# Editing a nanobody against isopentenyl-diphosphate Delta-isomerase

A tryptophan sits in a loop near the C-terminus of isopentenyl-diphosphate Delta-isomerase from Actinomycetes. That loop and the helices before it form the target site for a 126-residue nanobody.

Target: MTLLQEHSDDSQAEQEVVVLCNPDGAPRGTALKAEVHTTQTPLHRAFSCYIFDEDAHLLLTRRAVGKKTWPGVWTNSVCGHPSPGESDEEAIYRRLAEELGASANAHPHPVLPFFSYEAVDASGIMEREFCPVYRLDIQRQQLGLDPNPDEVAQILWVPFDKVVRTATFIPELLSPWMVEQLSQWPDTV

Starting binder: QVQLQESGGGLVQAGGSLTLSCAVSGLTSGINSTGWFRQAPGKEREFVAAIIRLIDFTYYTDSVKGRFTISRDNAKNTVFLQMNSLKPEDTAVYYCAAGRPIVIDLLIRPSGYAYWGQGTQVTVSS

In silico complex, binder last:
């Protein structure tokens, strides 16, 4: 006679998953988010979102110092990983609320729908993402910012041309994916 | 694919002027930088000037600053290099290049650019 013990709760906090993908972004499986970022990170889906106000000021965020990758680094407004079955737009609104305590009535518009990158942070952790880039145009007064200190250490509204100049002269002040995204930024968006 | 065509080279006396043109054609989405490089016989290709479309920013190597002006006609996807007060040491083949880089360290390097023209000769006689 053998008695088996079942563990019913071992997966809650560690069960968040990311969507693995092909180079064209098509889903090909999942991986645990807690395990995915290594020195040989598999390609997975993400997004970047740039929030502009009525004066073409971009909301910059500084990543919280407790973040696993690029802690304390200035970057675009909202980044994240869609869950399985979640659209990029749904993920953008979810992360806007989670990171910035904010909501928006506007719809995000694609800027770089096929952007992908890989980079290694100062700790040696690799990021490899198929990372469509969006912009969200809002009225600043309607956004309602309440940044989550576990995600965002600081925020700053900066004229977009000044941000591009920062990337031009001192790219090290910004995340590497932001610098590369700005390098590909289209004329009409 | 992107194609670049330089024009406007030639022979000119020292102190004279030339205008180089670079017509950019093809799928130009995502091209944010256009640069001019030059190569004298026996020397490596060197940076001359660049323009970043997104912010209309210009950058020059020190030896041409104040004498050369890079500019852009957005409607025609054409970039110009106005070269004034030409010196014999400006004699070179001038190449137009296009790519994505907005970072200064990449703007000044040939490796920062994906697309290149065939070059146009500029000869400055003393």
């Amino acid at each position: 006679m053998t008695l088996l013990q079942e563990h019913s709760d071992d997966s809650q906090a560690e069960q968040e998953v990311v969507v693995l993908c092909n180079p064209d972004g098509a889903p090909r499986g999942t991986a645990l988010k807690a395990e995915v970022h290594t020195t040989q990170t598999p390609l997975h889906r993400a997004f970047s979102c740039y929030i502009f106000d009525e004066d073409a000021h971009l909301l910059l965020t500084r990543r919280a110092v407790g973040k696993k990758t690029w802690p304390g680094v200035w970057t675009n407004s909202v980044c994240g990983h869609p869950s399985p079955g979640e659209s990029d737009e749904e993920a953008i609104y979810r992360r806007l609320a989670e990171e910035l305590g904010a909501s928006a009535n506007a719809h995000p518009h694609p800027v770089l729908p096929f952007f992908s990158y890989e980079a290694v942070d100062a700790s040696g952790i690799m990021e490899r993402e198929f990372c469509p880039v969006y912009r969200l145009d809002i009225q600043r007064q309607q956004l309602g910012l309440d940044p989550n200190p576990d995600e965002v250490a600081q925020i700053l509204w900066v004229p977009f041309d000044k941000v591009v100049r920062t990337a031009t002269f001192i790219p090290e002040l910004l995340s590497p994916w932001m610098v590369e995204q700005l390098s590909q930024w289209p004329d009409t968006v | 694919q992107v194609q670049l065509q330089e024009s406007g080279g030639g022979l000119v006396q020292a102190g004279g002027s030339l205008t180089l043109s670079c017509a950019v054609s093809g799928l130009t989405s995502g091209i944010n930088s256009t640069g001019w490089f030059r190569q004298a016989p026996g020397k490596e290709r060197e940076f001359v000037a660049a323009i970043i479309r997104l912010i209309d920013f210009t950058y020059y190597t020190d030896s041409v600053k104040g004498r050369f002006t890079i500019s852009r006609d957005n409607a025609k996807n054409t970039v110009f290099l106005q070269m004034n007060s030409l010196k014999p040491e400006d004699t070179a083949v001038y190449y137009c290049a296009a790519g994505r880089p907005i970072v200064i360290d990449l703007l000044i390097r040939p490796s920062g650019y994906a697309y290149w023209g065939q070059g146009t000769q500029v000869t400055v006689s003393s």

All structures here are predicted, and the binding outcomes are computed from them, not measured. Numbering is sequential along each chain and follows no antibody scheme. Each step edits the binder and is compared with the current lead, the best design so far.

## 1. R100Y

Binder R100, in CDR3, lies against target Q184 and hydrogen-bonds to it. Would R100Y tighten or loosen the grip on the target?

Result: Neither, in the prediction, and the lead stands. The tyrosine only grazes target S183, which suggests that the bond to Q184 is dispensable.

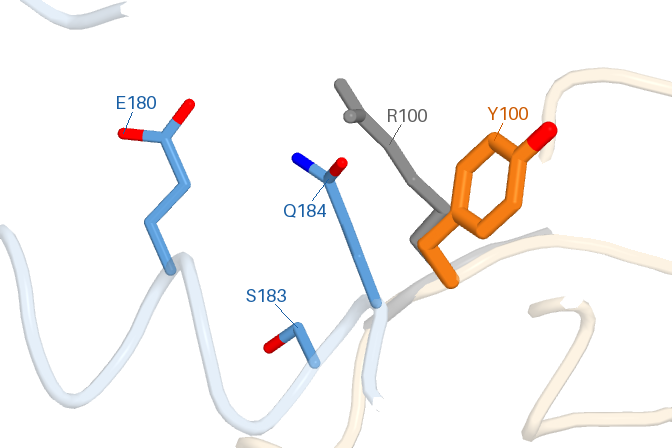
R100Y near target S183 and Q184, with the old side chain gray, the new one orange and target residues blue. Throughout, dashed lines are the polar contacts of just the one model drawn; only those that persist from model to model count as bonds in the text.

## 2. L54R + I55V

In CDR2, L54 rests on target F160, V164 and W185, and I55 on target D161, V164 and R165. Would you expect L54R + I55V to destabilise the complex?

Result: Yes, the predicted loss is large, and the edits are dropped. The variant has no reliable placement. A charge on a hydrophobic patch is a plausible cause, though the shorter valine may contribute.

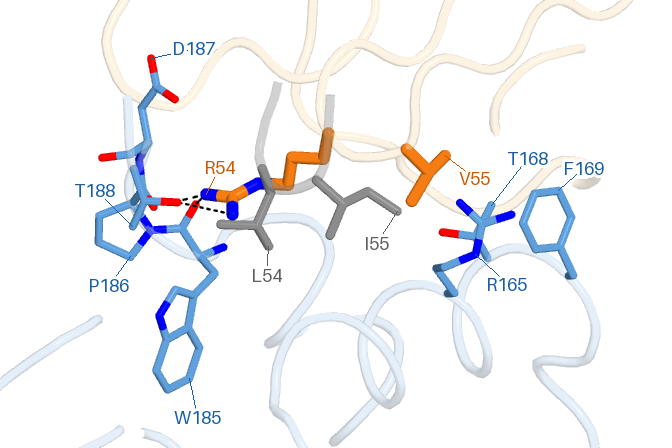
L54R + I55V with target R165, T168, F169 and W185.

## 3. N32E + R100K + I102F

N32, in CDR1, hydrogen-bonds to the backbone of target S183 and W185, and R100 contacts target Q184. I102, in CDR3, meets target L182 and S183, while its backbone bonds to target T168. What does N32E + R100K + I102F do to target engagement?

Result: Predicted engagement is far weaker, so the lead stays. The binding geometry becomes uncertain. Glutamate may suit the backbone carbonyls poorly, or phenylalanine may be too bulky, but the edits cannot be separated.

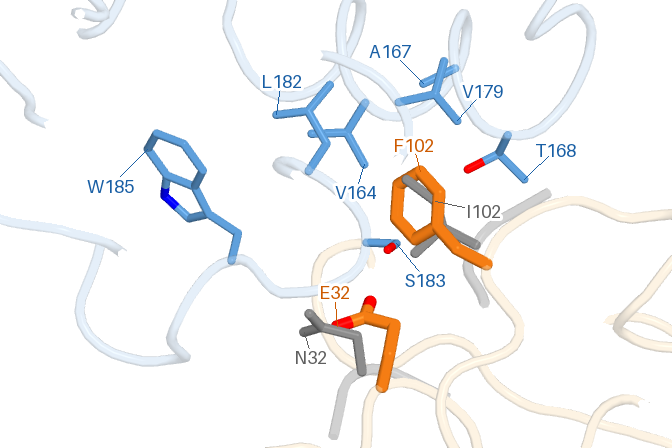
I102F and N32E with target T168, L182, S183 and W185.

## 4. I55W + P101H

I55 sits against target D161, V164 and R165, while P101, in CDR3, has no consistent partner. How should I55W + P101H rank against the current lead?

Result: Far below it in predicted binding, and neither edit is kept. No dependable arrangement emerges. Tryptophan could crowd the target helix, or histidine could disturb CDR3.

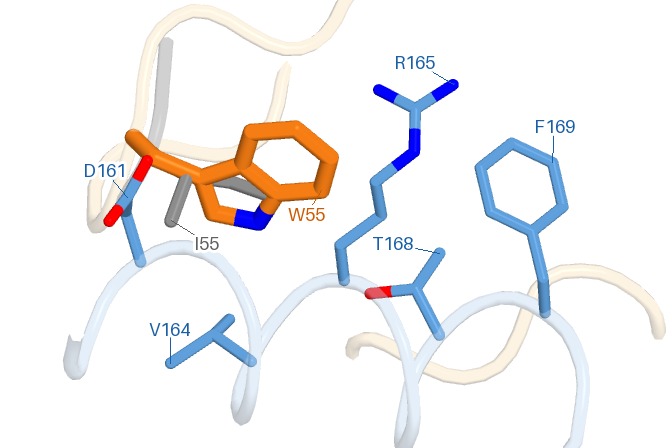
I55W beside target D161, V164 and R165.

## 5. R100H

R100 still packs against target Q184 and hydrogen-bonds to it. Is binding lost with R100H?

Result: No, predicted binding improves, and this becomes the current lead. Histidine gives up the hydrogen bond but nestles against both target S183 and Q184. Its compact ring may fit here better than the larger tyrosine ring.

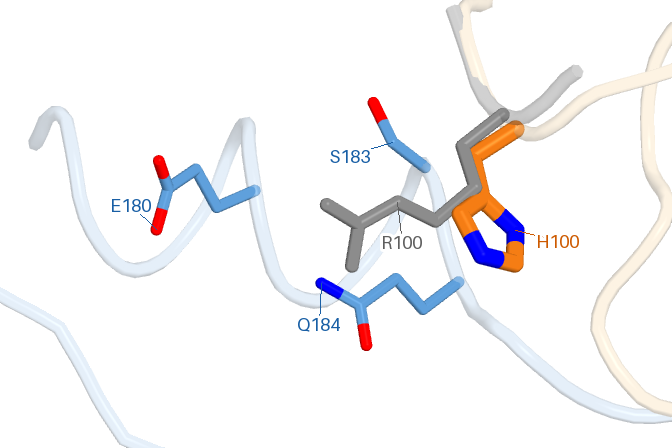
R100H beside target E180, S183 and Q184.

## 6. G30R

G30, in CDR1, only skims the target from S183 to P186. Is G30R affinity-enhancing, affinity-reducing or affinity-neutral?

Result: Affinity-reducing, as modelled, so glycine stays. Arginine makes only glancing contact with target L112 and Q184. It may cost the loop flexibility while offering little in return.

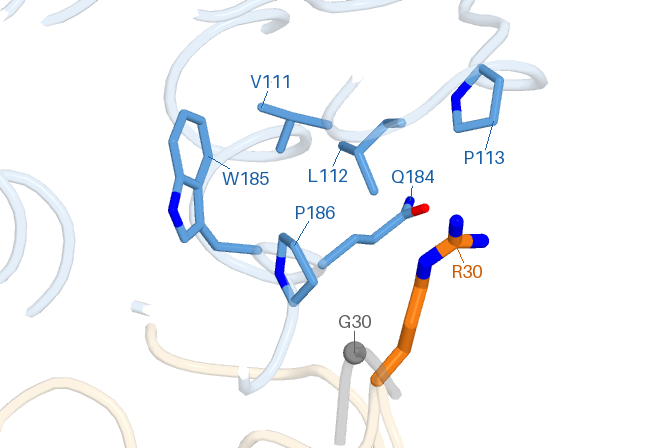
G30R with target L112, Q184, W185 and P186.

## 7. I55L + F57R + P101D

I55 contacts target D161, V164 and R165. F57, also in CDR2, leans on target F169, and P101 just brushes target S183. Would I55L + F57R + P101D tighten or loosen the grip?

Result: Loosen it greatly, by prediction, and the set is discarded. The variant cannot be placed with confidence. Losing the aromatic contact with target F169 is one possible cause, but no edit is isolated.

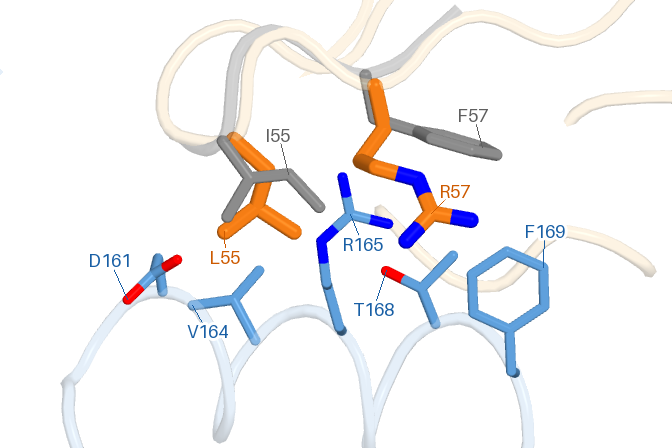
I55L and F57R, superimposed on the earlier design's pose, with target D161, V164, R165 and F169.

## 8. L54D

In the current lead, L54 rests on target V164 and W185. Would you expect L54D to destabilise the complex?

Result: Yes, severely in the prediction, so leucine stays. No trustworthy binding mode remains. Aspartate would lose its surrounding water against a hydrophobic surface. Together with the arginine in step 2, this suggests that the patch disfavors either charge.

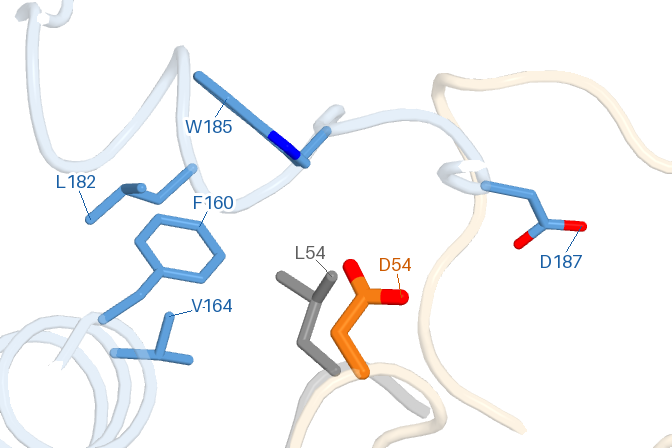
L54D, superimposed on the earlier design's pose, with target F160, V164, L182 and W185.

## 9. L54I + I55L + H100K

L54 contacts target V164 and W185, I55 target D161, V164 and R165, and H100 target S183 and Q184. What follows for engagement from L54I + I55L + H100K?

Result: Predicted engagement is stronger, and all three edits enter the lead. I54 reaches target F160, V164, L182 and W185, and L55 covers F160, D161 and V164. K100 only grazes target S183.

Elsewhere, binder Y59 meets target F169, and binder N32 settles against target S183 but loses its bond to W185. Binder R53 loses a salt bridge with target D187 and gains a hydrogen bond to the Q184 backbone. Fuller hydrophobic packing may explain the gain, though the credit belongs to the set.

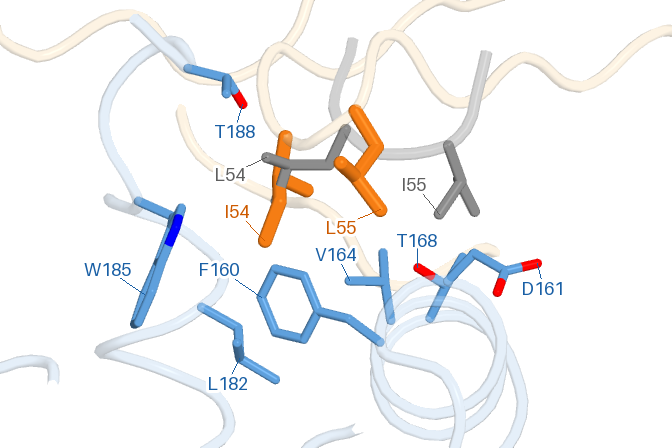
L54I and I55L with target F160, D161, V164, L182 and W185.

## 10. N32K + R53L

N32 touches target S183 and bonds to its backbone. R53, in CDR2, hydrogen-bonds to the backbone of target Q184 and W185 and lies against D187. Where should N32K + R53L rank against the current lead?

Result: Far below it in computed binding, so the lead is unchanged. The predicted placement is unreliable. Leucine cannot supply arginine's side-chain hydrogen bonds, and lysine may also be too long for position 32.

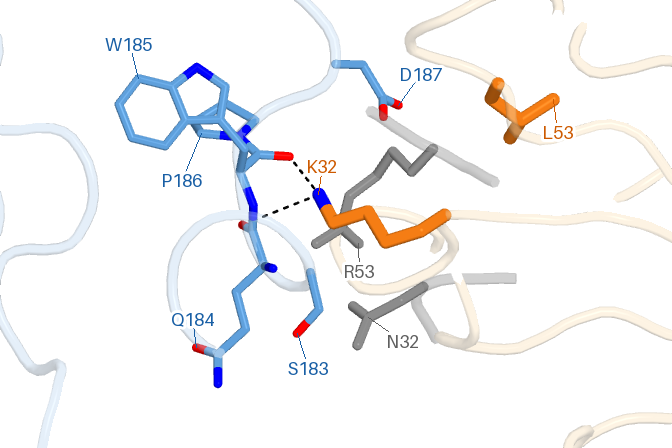
N32K + R53L with the target loop region from S183 to D187.

## 11. R53Y

R53 bonds to the backbone of target Q184 and W185 and rests against D187. Is binding lost with R53Y?

Result: Yes, predicted binding declines steeply, and arginine stays. The model finds no convincing fit. Tyrosine, like leucine, lacks the positive charge and multiple hydrogen-bond donors that probably suit these backbone carbonyls and the nearby aspartate.

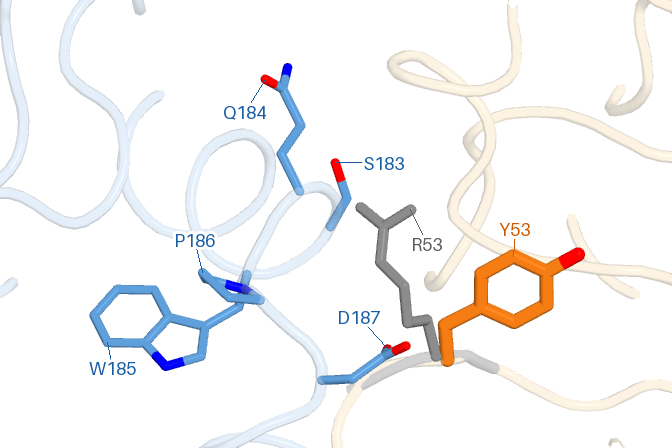
R53Y beside target Q184, W185, P186 and D187.

## 12. V103F

V103, in CDR3, sits on target P171. Does V103F count as affinity-enhancing, affinity-reducing or affinity-neutral?

Result: Affinity-neutral in the prediction, and valine is retained. Phenylalanine keeps the P171 contact and extends to target V179, while binder N32 stops packing against target S183. There seems to be room for a ring, but no net benefit.

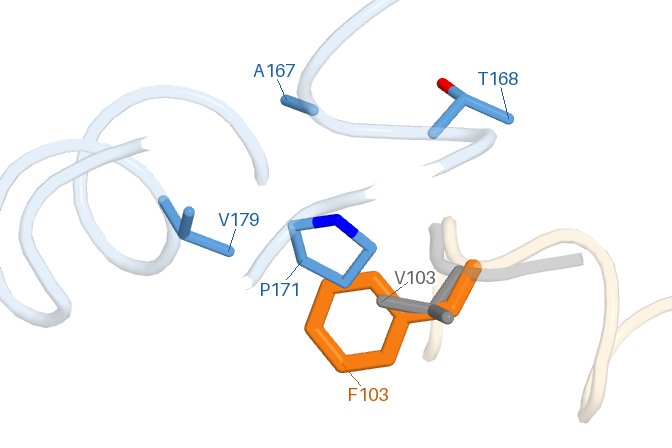
V103F with target P171 and V179.

## 13. F57R

F57 now lies against target R165 and F169. Would F57R tighten or loosen the grip?

Result: Loosen it sharply, as computed, so phenylalanine stays. The complex has no well-defined arrangement. The edit removes an aromatic ring and probably sets a positive charge beside target R165. It could be enough to account for step 7 as well.

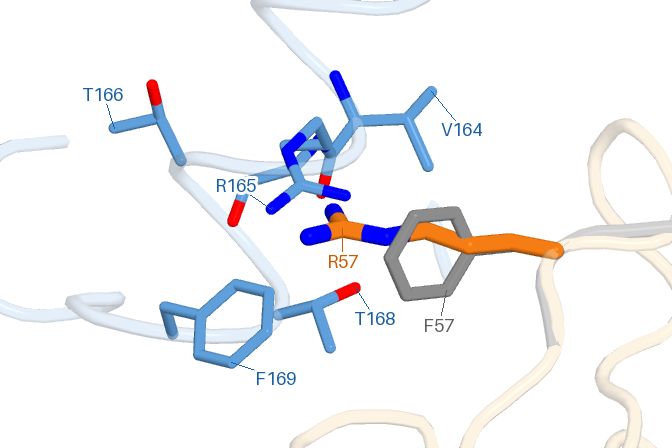
F57R, superimposed on the earlier design's pose, with target R165, T168 and F169.

## 14. I52L

I52, in CDR2, makes faint contact with target V164 and T168. Would you expect I52L to destabilise the complex?

Result: No, predicted stability is about the same, and the lead stands. Leucine just brushes target T168. Exchanging similar side chains at such a marginal contact probably changes little.

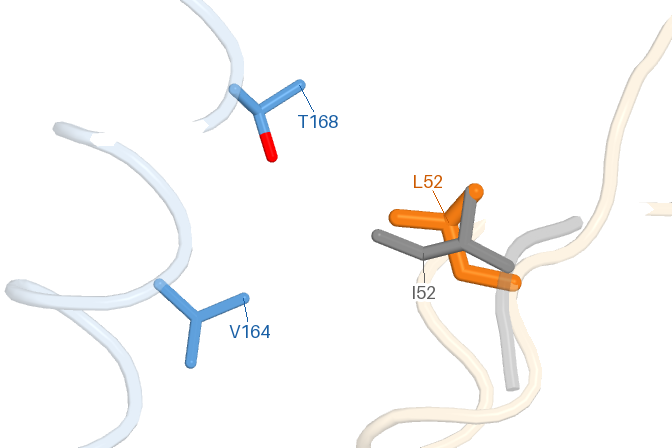
I52L near target V164 and T168.

## 15. P101S

P101 has no lasting contact with the target. What is the consequence of P101S for engagement?

Result: Engagement is predicted to strengthen, and the edit joins the lead. Serine has no steady partner either, but binder F57 gains contacts with target D161 and V164, and binder Y59 with target T168.

The effect looks indirect, perhaps because a freer CDR3 backbone lets the binder settle differently. Histidine and aspartate appeared here only alongside other edits, so their own effects are unknown.

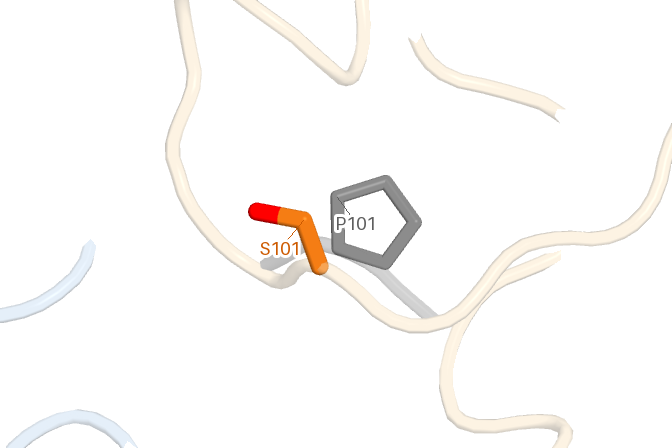
P101S, with no target residue close enough to be drawn.

## 16. N32G + I102L

N32 rests on target S183. I102 contacts target L182 and S183, and its backbone bonds to target T168. How should N32G + I102L rank against the current lead?

Result: Above it in predicted binding, and both edits are carried forward. G32 only skims target S183. L102 fits against target A167, T168, L182 and S183, with backbone hydrogen bonds to both T168 and S183. Leucine's shape may seat CDR3 more closely, and glycine may make room, but neither is tested alone.

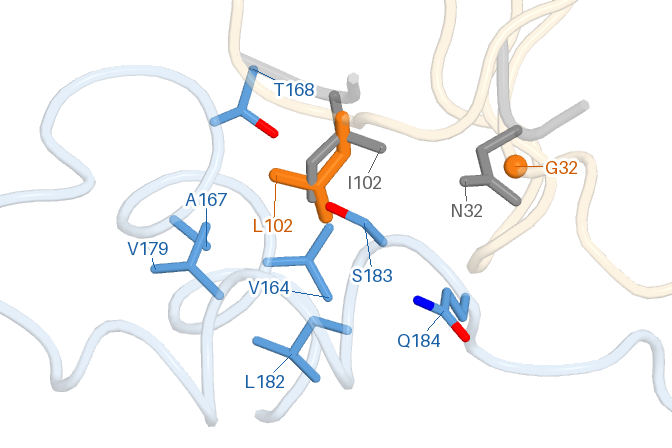
N32G + I102L with target A167, T168, L182 and S183.

## 17. R53E + I54W + L102W

R53 bonds to the backbone of target Q184 and W185 and touches P186 and D187. I54 covers target F160, V164, L182 and W185. L102 contacts target A167, T168, L182 and S183. Is binding lost with R53E + I54W + L102W?

Result: Yes, predicted binding falls drastically, and the edits are dropped. No credible placement is found. Glutamate could repel target D187, and either tryptophan could overfill a closely packed site.

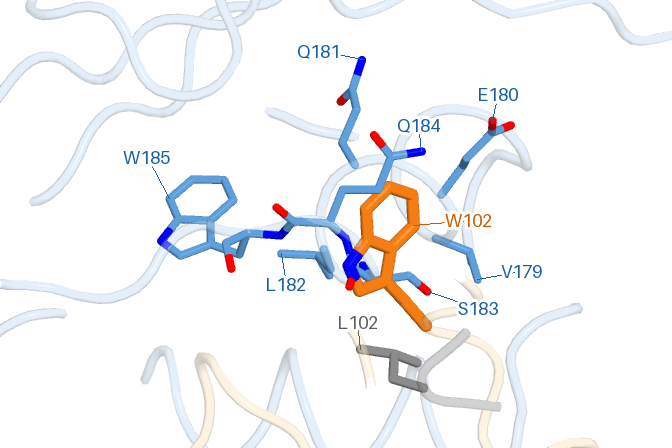
L102W, superimposed on the earlier design's pose, with target V179, L182, S183 and W185.

## The final design

The best design is the lead from step 16, which carries N32G + L54I + I55L + R100K + P101S + I102L. Its predicted binding is far better than that of the start, and its interface is modelled with confidence.

Final binder: QVQLQESGGGLVQAGGSLTLSCAVSGLTSGIGSTGWFRQAPGKEREFVAAIIRILDFTYYTDSVKGRFTISRDNAKNTVFLQMNSLKPEDTAVYYCAAGKSLVIDLLIRPSGYAYWGQGTQVTVSS

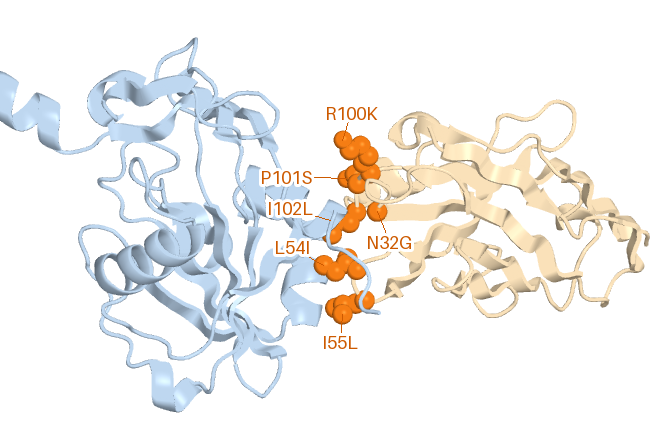
The final complex, with the target pale blue, the binder pale orange and side chains that differ from the start as orange spheres.

## What this target wants from a binder

The predictions favor medium-sized aliphatic side chains at binder positions 54 and 55, covering the target's hydrophobic patch around F160, V164, L182 and W185. They favor keeping phenylalanine at 57, against target D161, V164 and R165, with binder Y59 on target T168 and F169.

For the target's loop, they favor arginine at 53, bonded to the backbone of Q184 and W185. In the final model, binder framework residue R72 forms a salt bridge with target D187 and binder N74 packs against it, though neither is tested by an edit.

In CDR3, binder L102 and I104 combine hydrophobic packing with backbone hydrogen bonds to target T168, and binder V103 covers target P171. Serine is favored over proline at 101, while position 100 appears not to need its original hydrogen bond.

The predictions argue against aspartate at 54, tyrosine at 53, and arginine at 30 or 57. Arginine at 54, leucine or glutamate at 53, and bulky aromatics at 54, 55 or 102 also look best avoided, although that evidence comes only from combined edits.